Designing a minibinder against 2-hydroxychromene-2-carboxylate isomerase

The target is 2-hydroxychromene-2-carboxylate isomerase from Gammaproteobacteria.

Target sequence: MQQVDFYYDVVSPYSYLAAIQMESLAAETGVQVVWKPIFLGGLFKQLGNSAPLTNLPKKHYMLTQDLPRLARFYQVAYTRPDVFPANTLLVQRALAAAPVEQRPALSLKLYDFYWGQGQDVAPPEVAEALLGTDIAALGQTETAKATLKALTDELIERGGFGAPTLIWQDQLYFGADRVQLLKADLLATKG

Starting binder sequence: SFEEEKEKLKKEFDEFLKKNGVPEKIRKKMIKQLEKFDFKDIEDMYEIMMQQFYFELSDEGEEEQ

Structure prediction before any mutation:
Amino acid sequence: MQQVDFYYDVVSPYSYLAAIQMESLAAETGVQVVWKPIFLGGLFKQLGNSAPLTNLPKKHYMLTQDLPRLARFYQVAYTRPDVFPANTLLVQRALAAAPVEQRPALSLKLYDFYWGQGQDVAPPEVAEALLGTDIAALGQTETAKATLKALTDELIERGGFGAPTLIWQDQLYFGADRVQLLKADLLATKG
Amino acid sequence: SFEEEKEKLKKEFDEFLKKNGVPEKIRKKMIKQLEKFDFKDIEDMYEIMMQQFYFELSDEGEEEQ
Repeated sequence: MQQVDFYYDVVSPYSYLAAIQMESLAAETGVQVVWKPIFLGGLFKQLGNSAPLTNLPKKHYMLTQDLPRLARFYQVAYTRPDVFPANTLLVQRALAAAPVEQRPALSLKLYDFYWGQGQDVAPPEVAEALLGTDIAALGQTETAKATLKALTDELIERGGFGAPTLIWQDQLYFGADRVQLLKADLLATKG
Repeated sequence: SFEEEKEKLKKEFDEFLKKNGVPEKIRKKMIKQLEKFDFKDIEDMYEIMMQQFYFELSDEGEEEQ
């Protein structure tokens, strides 16, 4: 069975749009999708950051027109959050501490709460309510901090520069709109 | 002290944002938002700052209306 690594941070609206496509990707191609939480703040710090802040009309268009349009197209909920960017450090650490097989369902709960319902994920009580007290508590440990950092460093070492990033073998697919190209490449190799 | 380190980092972040052309209203909002979190670690605070810097999007349009 082929493996696709899915690197994501709940703060990213386009990683939400990639996340909601992972079930169909796996079903249609037979790949195993491995969900790997990262922290974009840490990634940007490590890369020495020349991230573009300067195209505010494009960012406004994306948040107010593009994302609602894409959500309708994918038939998923979208509510513009009051707090953006949310501080996702605690929830991303909790996802890193969670059993790997639980990461997809837990991540989708967080994505729906934040991008679907527009509610902030930063308060610790949100992590407790959505992920359970045990996983939320694990997320506050030094081990969870180290795991999230290791996953973020792993993406950087593999040539990643943001989220969502999907990696199959040594090929990177960056952006929610690249999931379909990854699917096509996977189907072509399956014959 | 840890509190002095946090204040120093906030000042450095404000200067960094100003150098990168972020309007004063947005810089004040970003700094105020950081103050709502109880940071235990300067590294965590710095990483959150970098996340805010990258994702400074939507709220600017609403404030300028």

Every structure here is computed, and every outcome comes from comparing predicted interfaces rather than from measurement.

1. Problem: Is the M50Y, Q51V, F55W variant predicted to bind worse than the reference, our best design so far and for now the starting binder? Solution: Yes, far worse. In the reference's third helix, M50 lies against target G41, F44, K45 and N49, Q51 hydrogen-bonds to target T88, and F55 nestles among target V11, L40, F44, F84 and P85. Valine cannot make that bond and tryptophan may be too bulky, but the variant cannot be placed reliably, so both explanations are inferences.

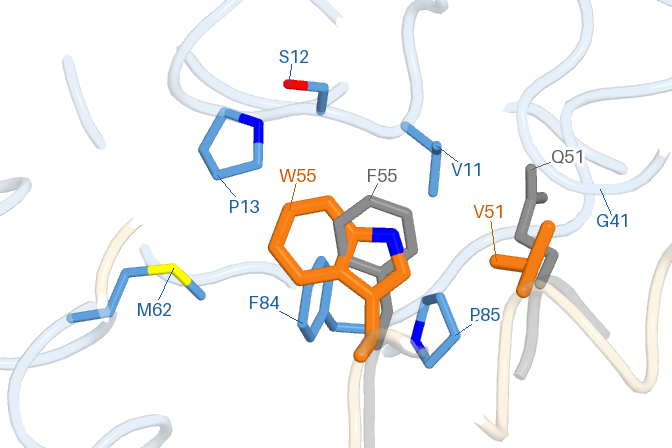
Binder F55W and Q51V near target V11, G41, F84 and P85, with old side chains gray, new ones orange and target residues blue. The close-ups each come from a single predicted structure, whose polar contacts are dashed; some don't hold up in repeat predictions, and the text doesn't count them.

2. Problem: Would you say the E62R variant is a predicted improvement on the reference? Solution: No, it is roughly equal, and we keep the reference. Binder loop residue E62 forms a salt bridge with target R80, whereas arginine puts two positive charges close together. The reversal makes little difference, which suggests that this pairing contributes little.

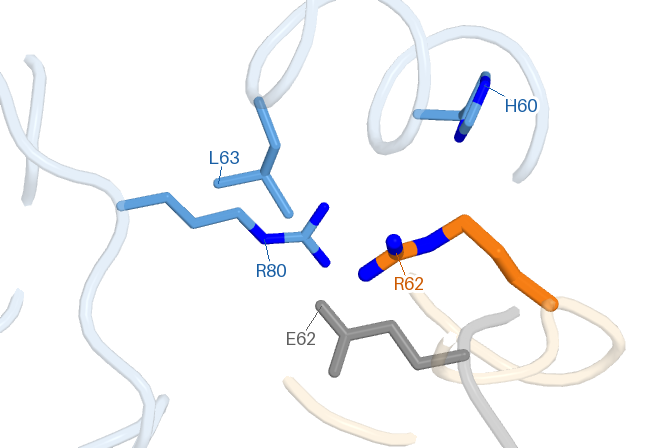
Binder E62R near target H60, L63 and R80, with the old binder laid onto the new pose.

3. Problem: Do I31L, I48A and F55Q together damage predicted binding? Solution: They do; it suffers. Binder I31, in the second helix, has no lasting target contact, while I48 rests on target F39, N87 and L89. The variant's placement is uncertain, but trimming I48 and making F55 polar plausibly removes hydrophobic packing.

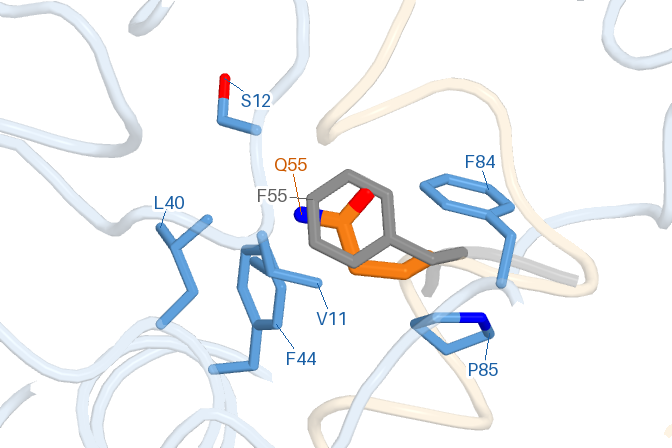
Binder F55Q with target V11, L40, F44, F84 and P85.

4. Problem: Can you tell me whether F16I with F55K improves the modelled affinity? Solution: No, it drops sharply. Binder F16, in the first helix, only grazes target N49, so suspicion falls on F55K, which would bring a charge into a hydrophobic pocket. No dependable pose emerges to confirm this.

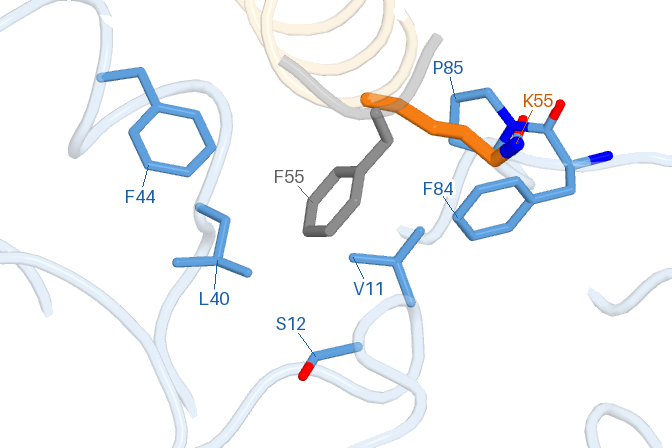
Binder F55K with target V11, L40, F44 and F84, the variant laid onto the reference's pose.

5. Problem: What is the predicted effect of E56G with E60M on binding? Solution: Positive. Both sit in the loop after the binder's third helix. E56 only brushes target K59, whereas G56 hydrogen-bonds to it through the backbone, perhaps helped by glycine's flexibility. E60 lies against target L56, while M60 settles on target R80. Either edit could be responsible, and both enter the new reference.

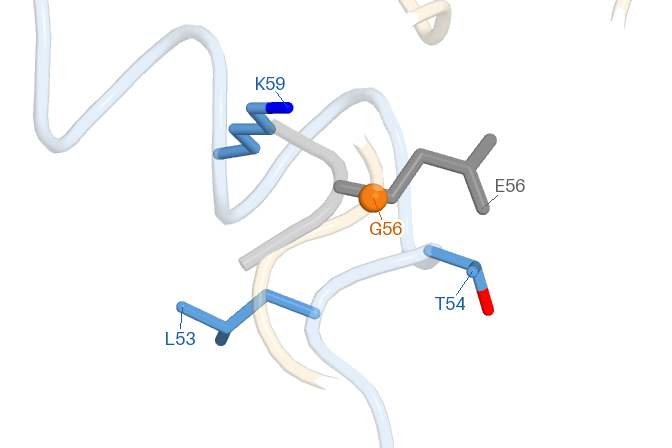
Binder E56G beside target L53, T54 and K59.

6. Problem: Is predicted binding better after D41R, I48S and L57Y, or not? Solution: It is not; it is worse. Binder loop residue D41 pairs with target K145, and arginine turns that salt bridge into a meeting of like charges. Binder S48 hydrogen-bonds to target N87 but gives up isoleucine's packing against target F39 and L89. These losses seem to outweigh the gains, including a backbone hydrogen bond from binder Y57 to target K59.

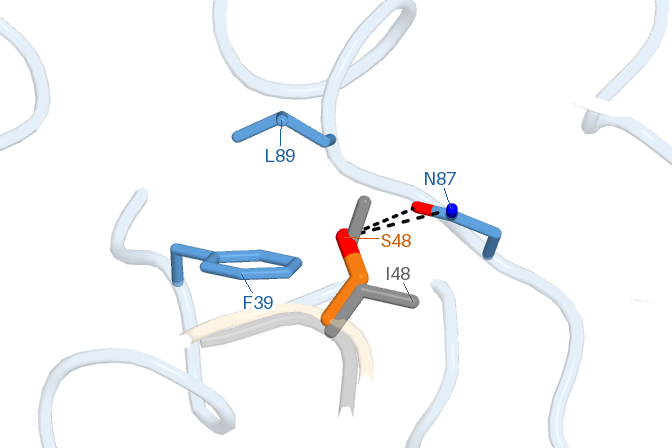
Binder I48S with target F39, N87 and L89.

7. Problem: Is the E43Y, M60V variant expected to bind worse than the reference? Solution: Yes, much worse. Binder E43, in the third helix, loses its salt bridge to target K45, which tyrosine merely skims. Binder V60 lacks methionine's contact with target R80. Binder Q51 also trades its hydrogen bonds to target G41, A86 and T88 for one to target D9, so the damage may have several sources.

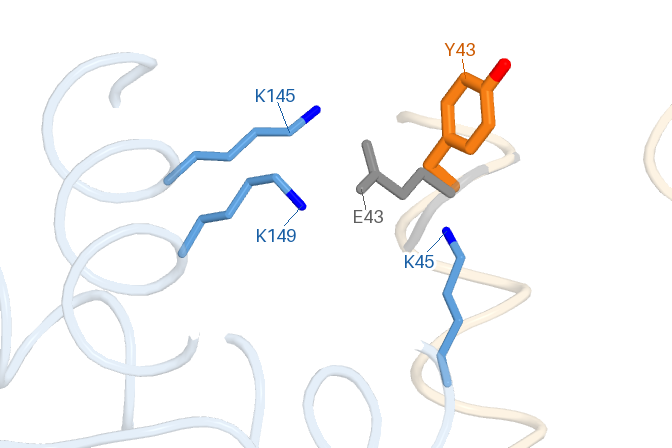
Binder E43Y near target K45, K145 and K149.

8. Problem: Would you expect the F16W, E47Q variant to improve on the reference? Solution: No, it is a predicted step backward. Binder position 16 stays without a steady contact, and Q47 covers target F39, G41 and G42 just as E47 does. Losing a negative charge near target K45 might matter, but the contacts do not explain this result.

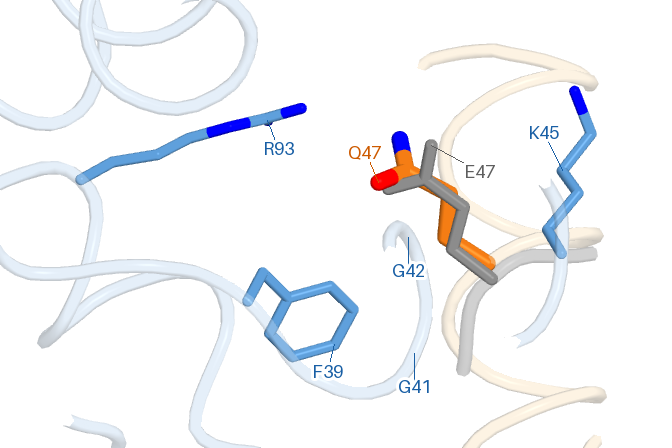
Binder E47Q with target F39, G41, G42, K45 and R93.

9. Problem: Do E47D, F55L and D59E harm the computed binding? Solution: They do; it weakens. Binder L55 remains hydrophobic but loses phenylalanine's contacts with target L40, L53 and K59. The shorter D47 gains a salt bridge to target K45 while leaving target G41 and G42, and binder E59 scarcely reaches target F84. A looser fit of the smaller side chains is a plausible cause.

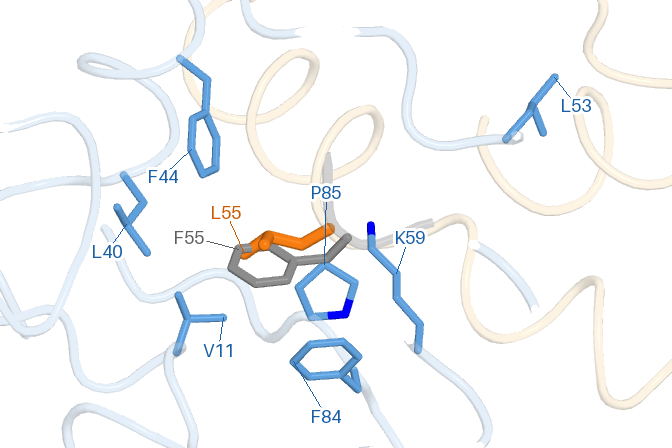
Binder F55L with target V11, L40, F44, L53, K59, F84 and P85.

10. Problem: Can anyone say whether F37L, F39E and Q51R raise the predicted affinity? Solution: They do not; it falls steeply, and no trustworthy pose emerges. In the reference, loop residue F37 touches target N87, and the binder's own F39 has no steady partner. Binder Q51 fits against target V11 and F39 amid hydrogen bonds, a site where a long, charged arginine may not fit.

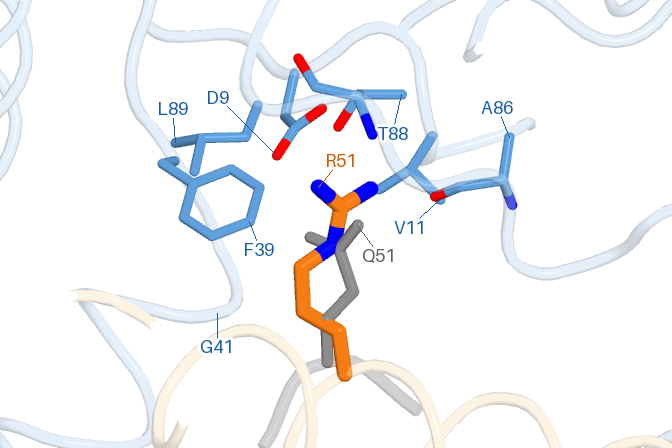
Binder Q51R near target V11, F39, G41, A86 and T88, the variant laid onto the reference's pose.

11. Problem: How do E47I, I48A and Q52Y affect modelled binding? Solution: Neutrally, so the reference stands. Binder A48 keeps only faint contact with target F39 and N87, but I47 retains glutamate's partners and adds target K45 and L89. Binder Y52 leans on target P85, which Q52 hardly reaches. The neighbors may be making up for the packing lost at position 48.

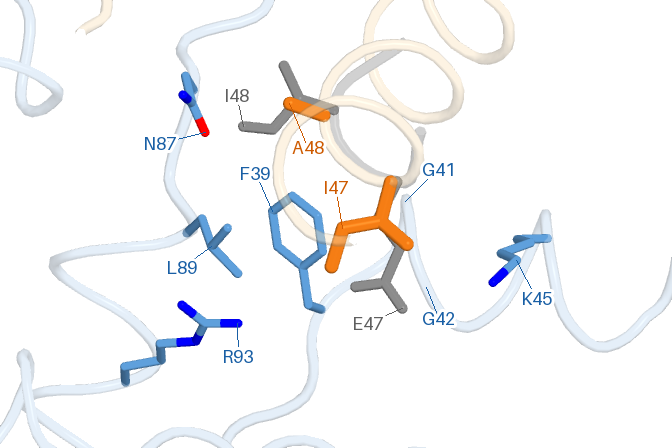
Binder E47I and I48A with target F39, G41, G42, K45, N87 and L89.

12. Problem: Is binding expected to be better after D41Y, M50T and F55Q, or not? Solution: Not better; far worse. The edits remove the binder's charge facing target K145, shorten the side chain lying on target G41, F44 and K45, and take the phenyl ring out of the target's pocket. Without a reliable pose we cannot divide the blame, though every variant that replaces F55 has fared poorly.

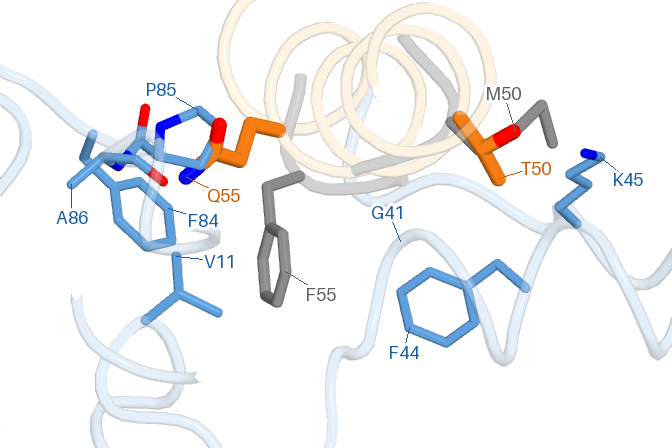
Binder F55Q and M50T near target V11, F44, K45 and F84, the variant laid onto the reference's pose.

13. Problem: Is the D41Q, I48R variant predicted to be a weaker binder than the reference? Solution: Yes, far weaker. Glutamine cannot keep binder D41's salt bridge to target K145, and R48 would push a bulky charge against hydrophobic target F39 and L89. This is chemical inference, since the variant's position on the target is unresolved.

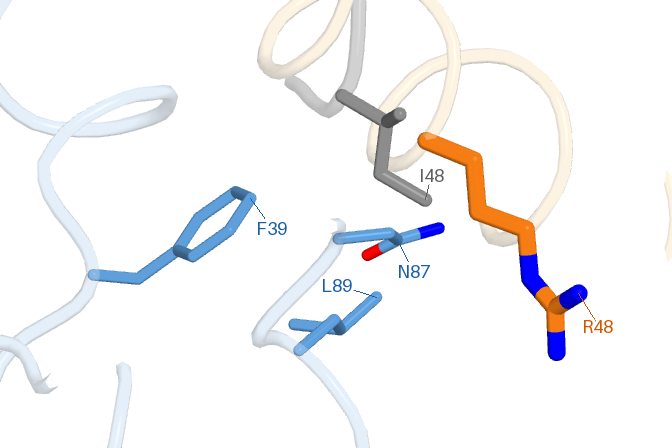
Binder I48R with target F39, N87 and L89.

14. Problem: Would you call the Q51V, Y54L variant a predicted improvement? Solution: No, it is a step backward. Binder L54 still meets target F44, as tyrosine does. Binder V51 touches target F39 and P85 but forfeits the hydrogen bonds to target T88 and the backbone of target G41 and A86. That looks the likelier cost, although the edits are not tested apart.

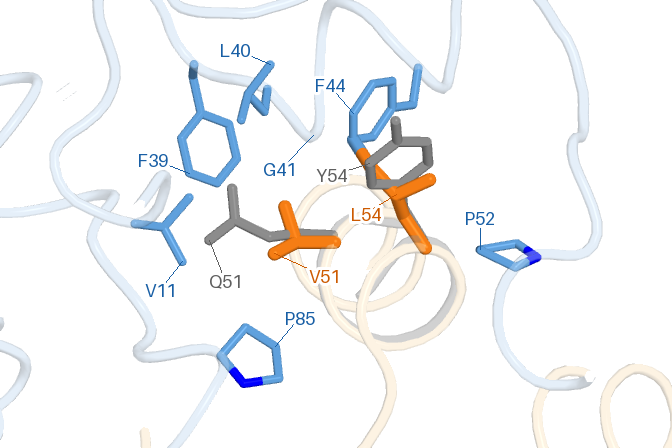
Binder Q51V and Y54L with target V11, F39, G41, F44 and P85.

15. Problem: Does F16R damage predicted binding? Solution: It does not; binding is stable, and the reference is unchanged. Neither side chain at binder position 16 holds a steady target contact, which probably explains why so drastic an edit matters so little.

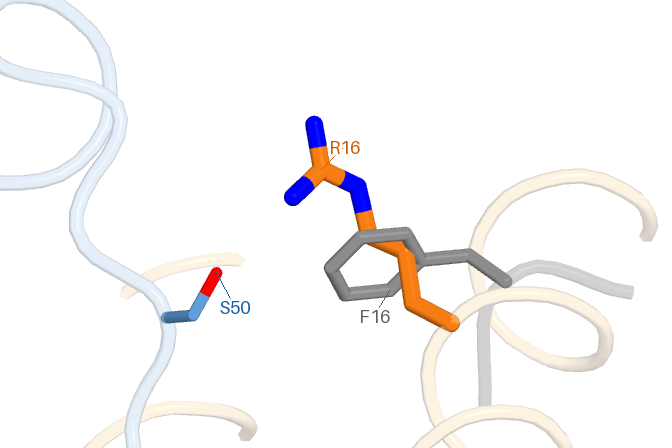
Binder F16R and target S50.

16. Problem: Could you tell me whether D41Y with Q51A improves the computed affinity? Solution: No, it drops. Binder Y41 replaces the salt bridge to target K145 with packing and adds a hydrogen bond to target E142. Binder A51 loses glutamine's hydrogen bonds and makes only glancing contacts. Position 41 thus gets something in return, so Q51A is the stronger suspect.

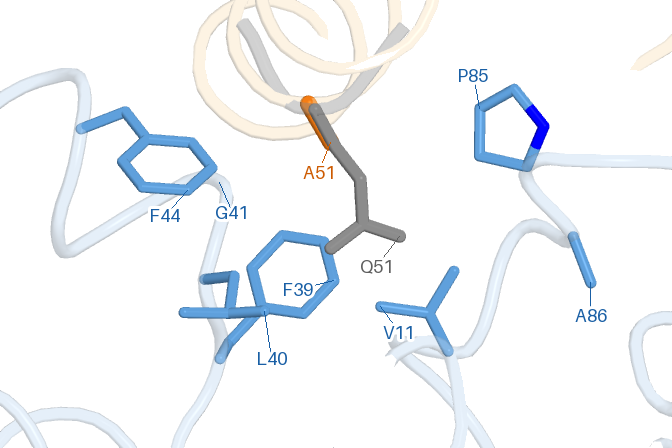
Binder Q51A with target V11, F39, G41, F44, P85 and A86.

17. Problem: What is the expected effect of Y46E on binding? Solution: Positive. Binder Y46, in the third helix, lies along target K45, and glutamate keeps that contact while adding a salt bridge. Binder E43 meanwhile switches from target K45 to target K149. Better charge matching with these lysines probably explains the gain, and Y46E joins the reference.

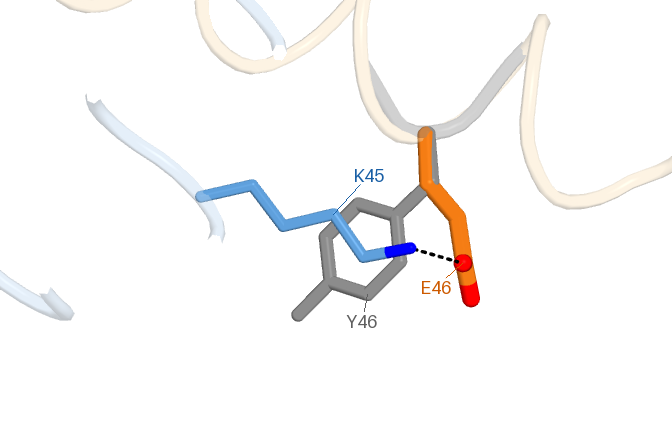
Binder Y46E beside target K45.

18. Problem: Is predicted binding better after K40Q, D41Y and D59F, or not? Solution: Better, yes. Binder position 40 only brushes target Q140, before and after. Binder Y41 again exchanges a salt bridge for packing against target K145 and a hydrogen bond to target E142. Binder F59 finds hydrophobic target V83, where D59 has no steady partner. These new loop contacts may share the credit, and all three edits are kept.

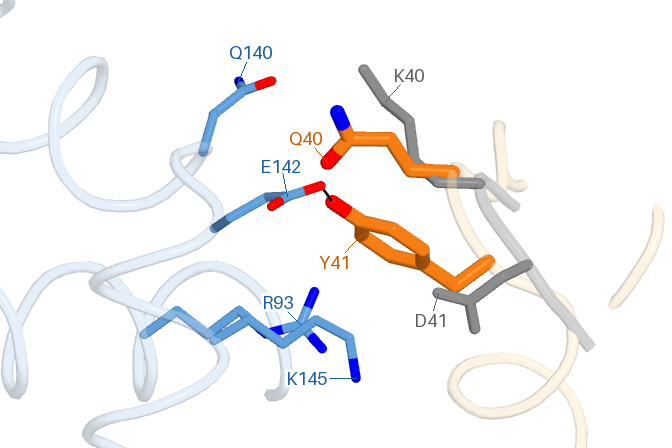
Binder D41Y and K40Q near target R93, Q140, E142 and K145.

The best design overall carries K40Q, D41Y, Y46E, E56G, D59F and E60M. Its interface is modelled with confidence, and it is predicted to bind far better than the start.

Final binder sequence: SFEEEKEKLKKEFDEFLKKNGVPEKIRKKMIKQLEKFDFQYIEDMEEIMMQQFYFGLSFMGEEEQ

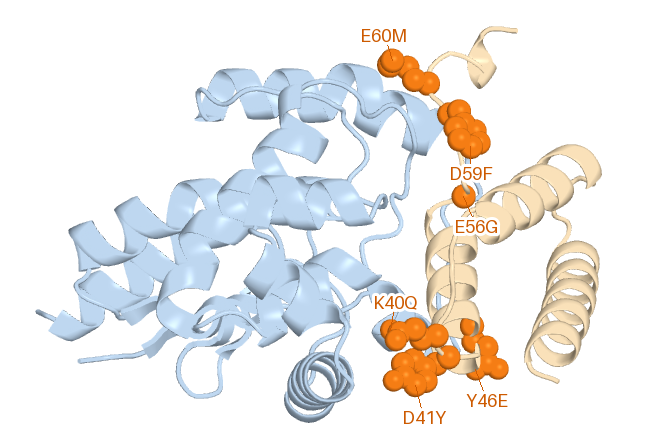
The final complex, with the target pale blue, the binder pale orange and side chains that differ from the start as orange spheres.

What, then, does this target want? The predictions favor an interface built on the binder's third helix: phenylalanine at 55 in the pocket of target V11, L40, F44, F84 and P85, glutamine at 51, and hydrophobic bulk at 48, or possibly 47, against target F39 and L89. Every variant replacing binder F55 or Q51 loses ground, though always with other edits present. In the final model Q51 shows packing without its earlier hydrogen bonds, so its shape may matter as well as its polarity.

Around this core, the predictions favor acidic binder residues at 43, 44 and 46, facing target K145, R93 and K45, with Y46E the only gain traced to a single edit. In the binder's loops they favor, as parts of combined edits, tyrosine at 41, glycine at 56, and hydrophobic side chains at 59 and 60 against target V83 and R80. They argue against shrinking, enlarging or adding polarity to binder F55, against small side chains at 51, and against arginine at 48 or 51.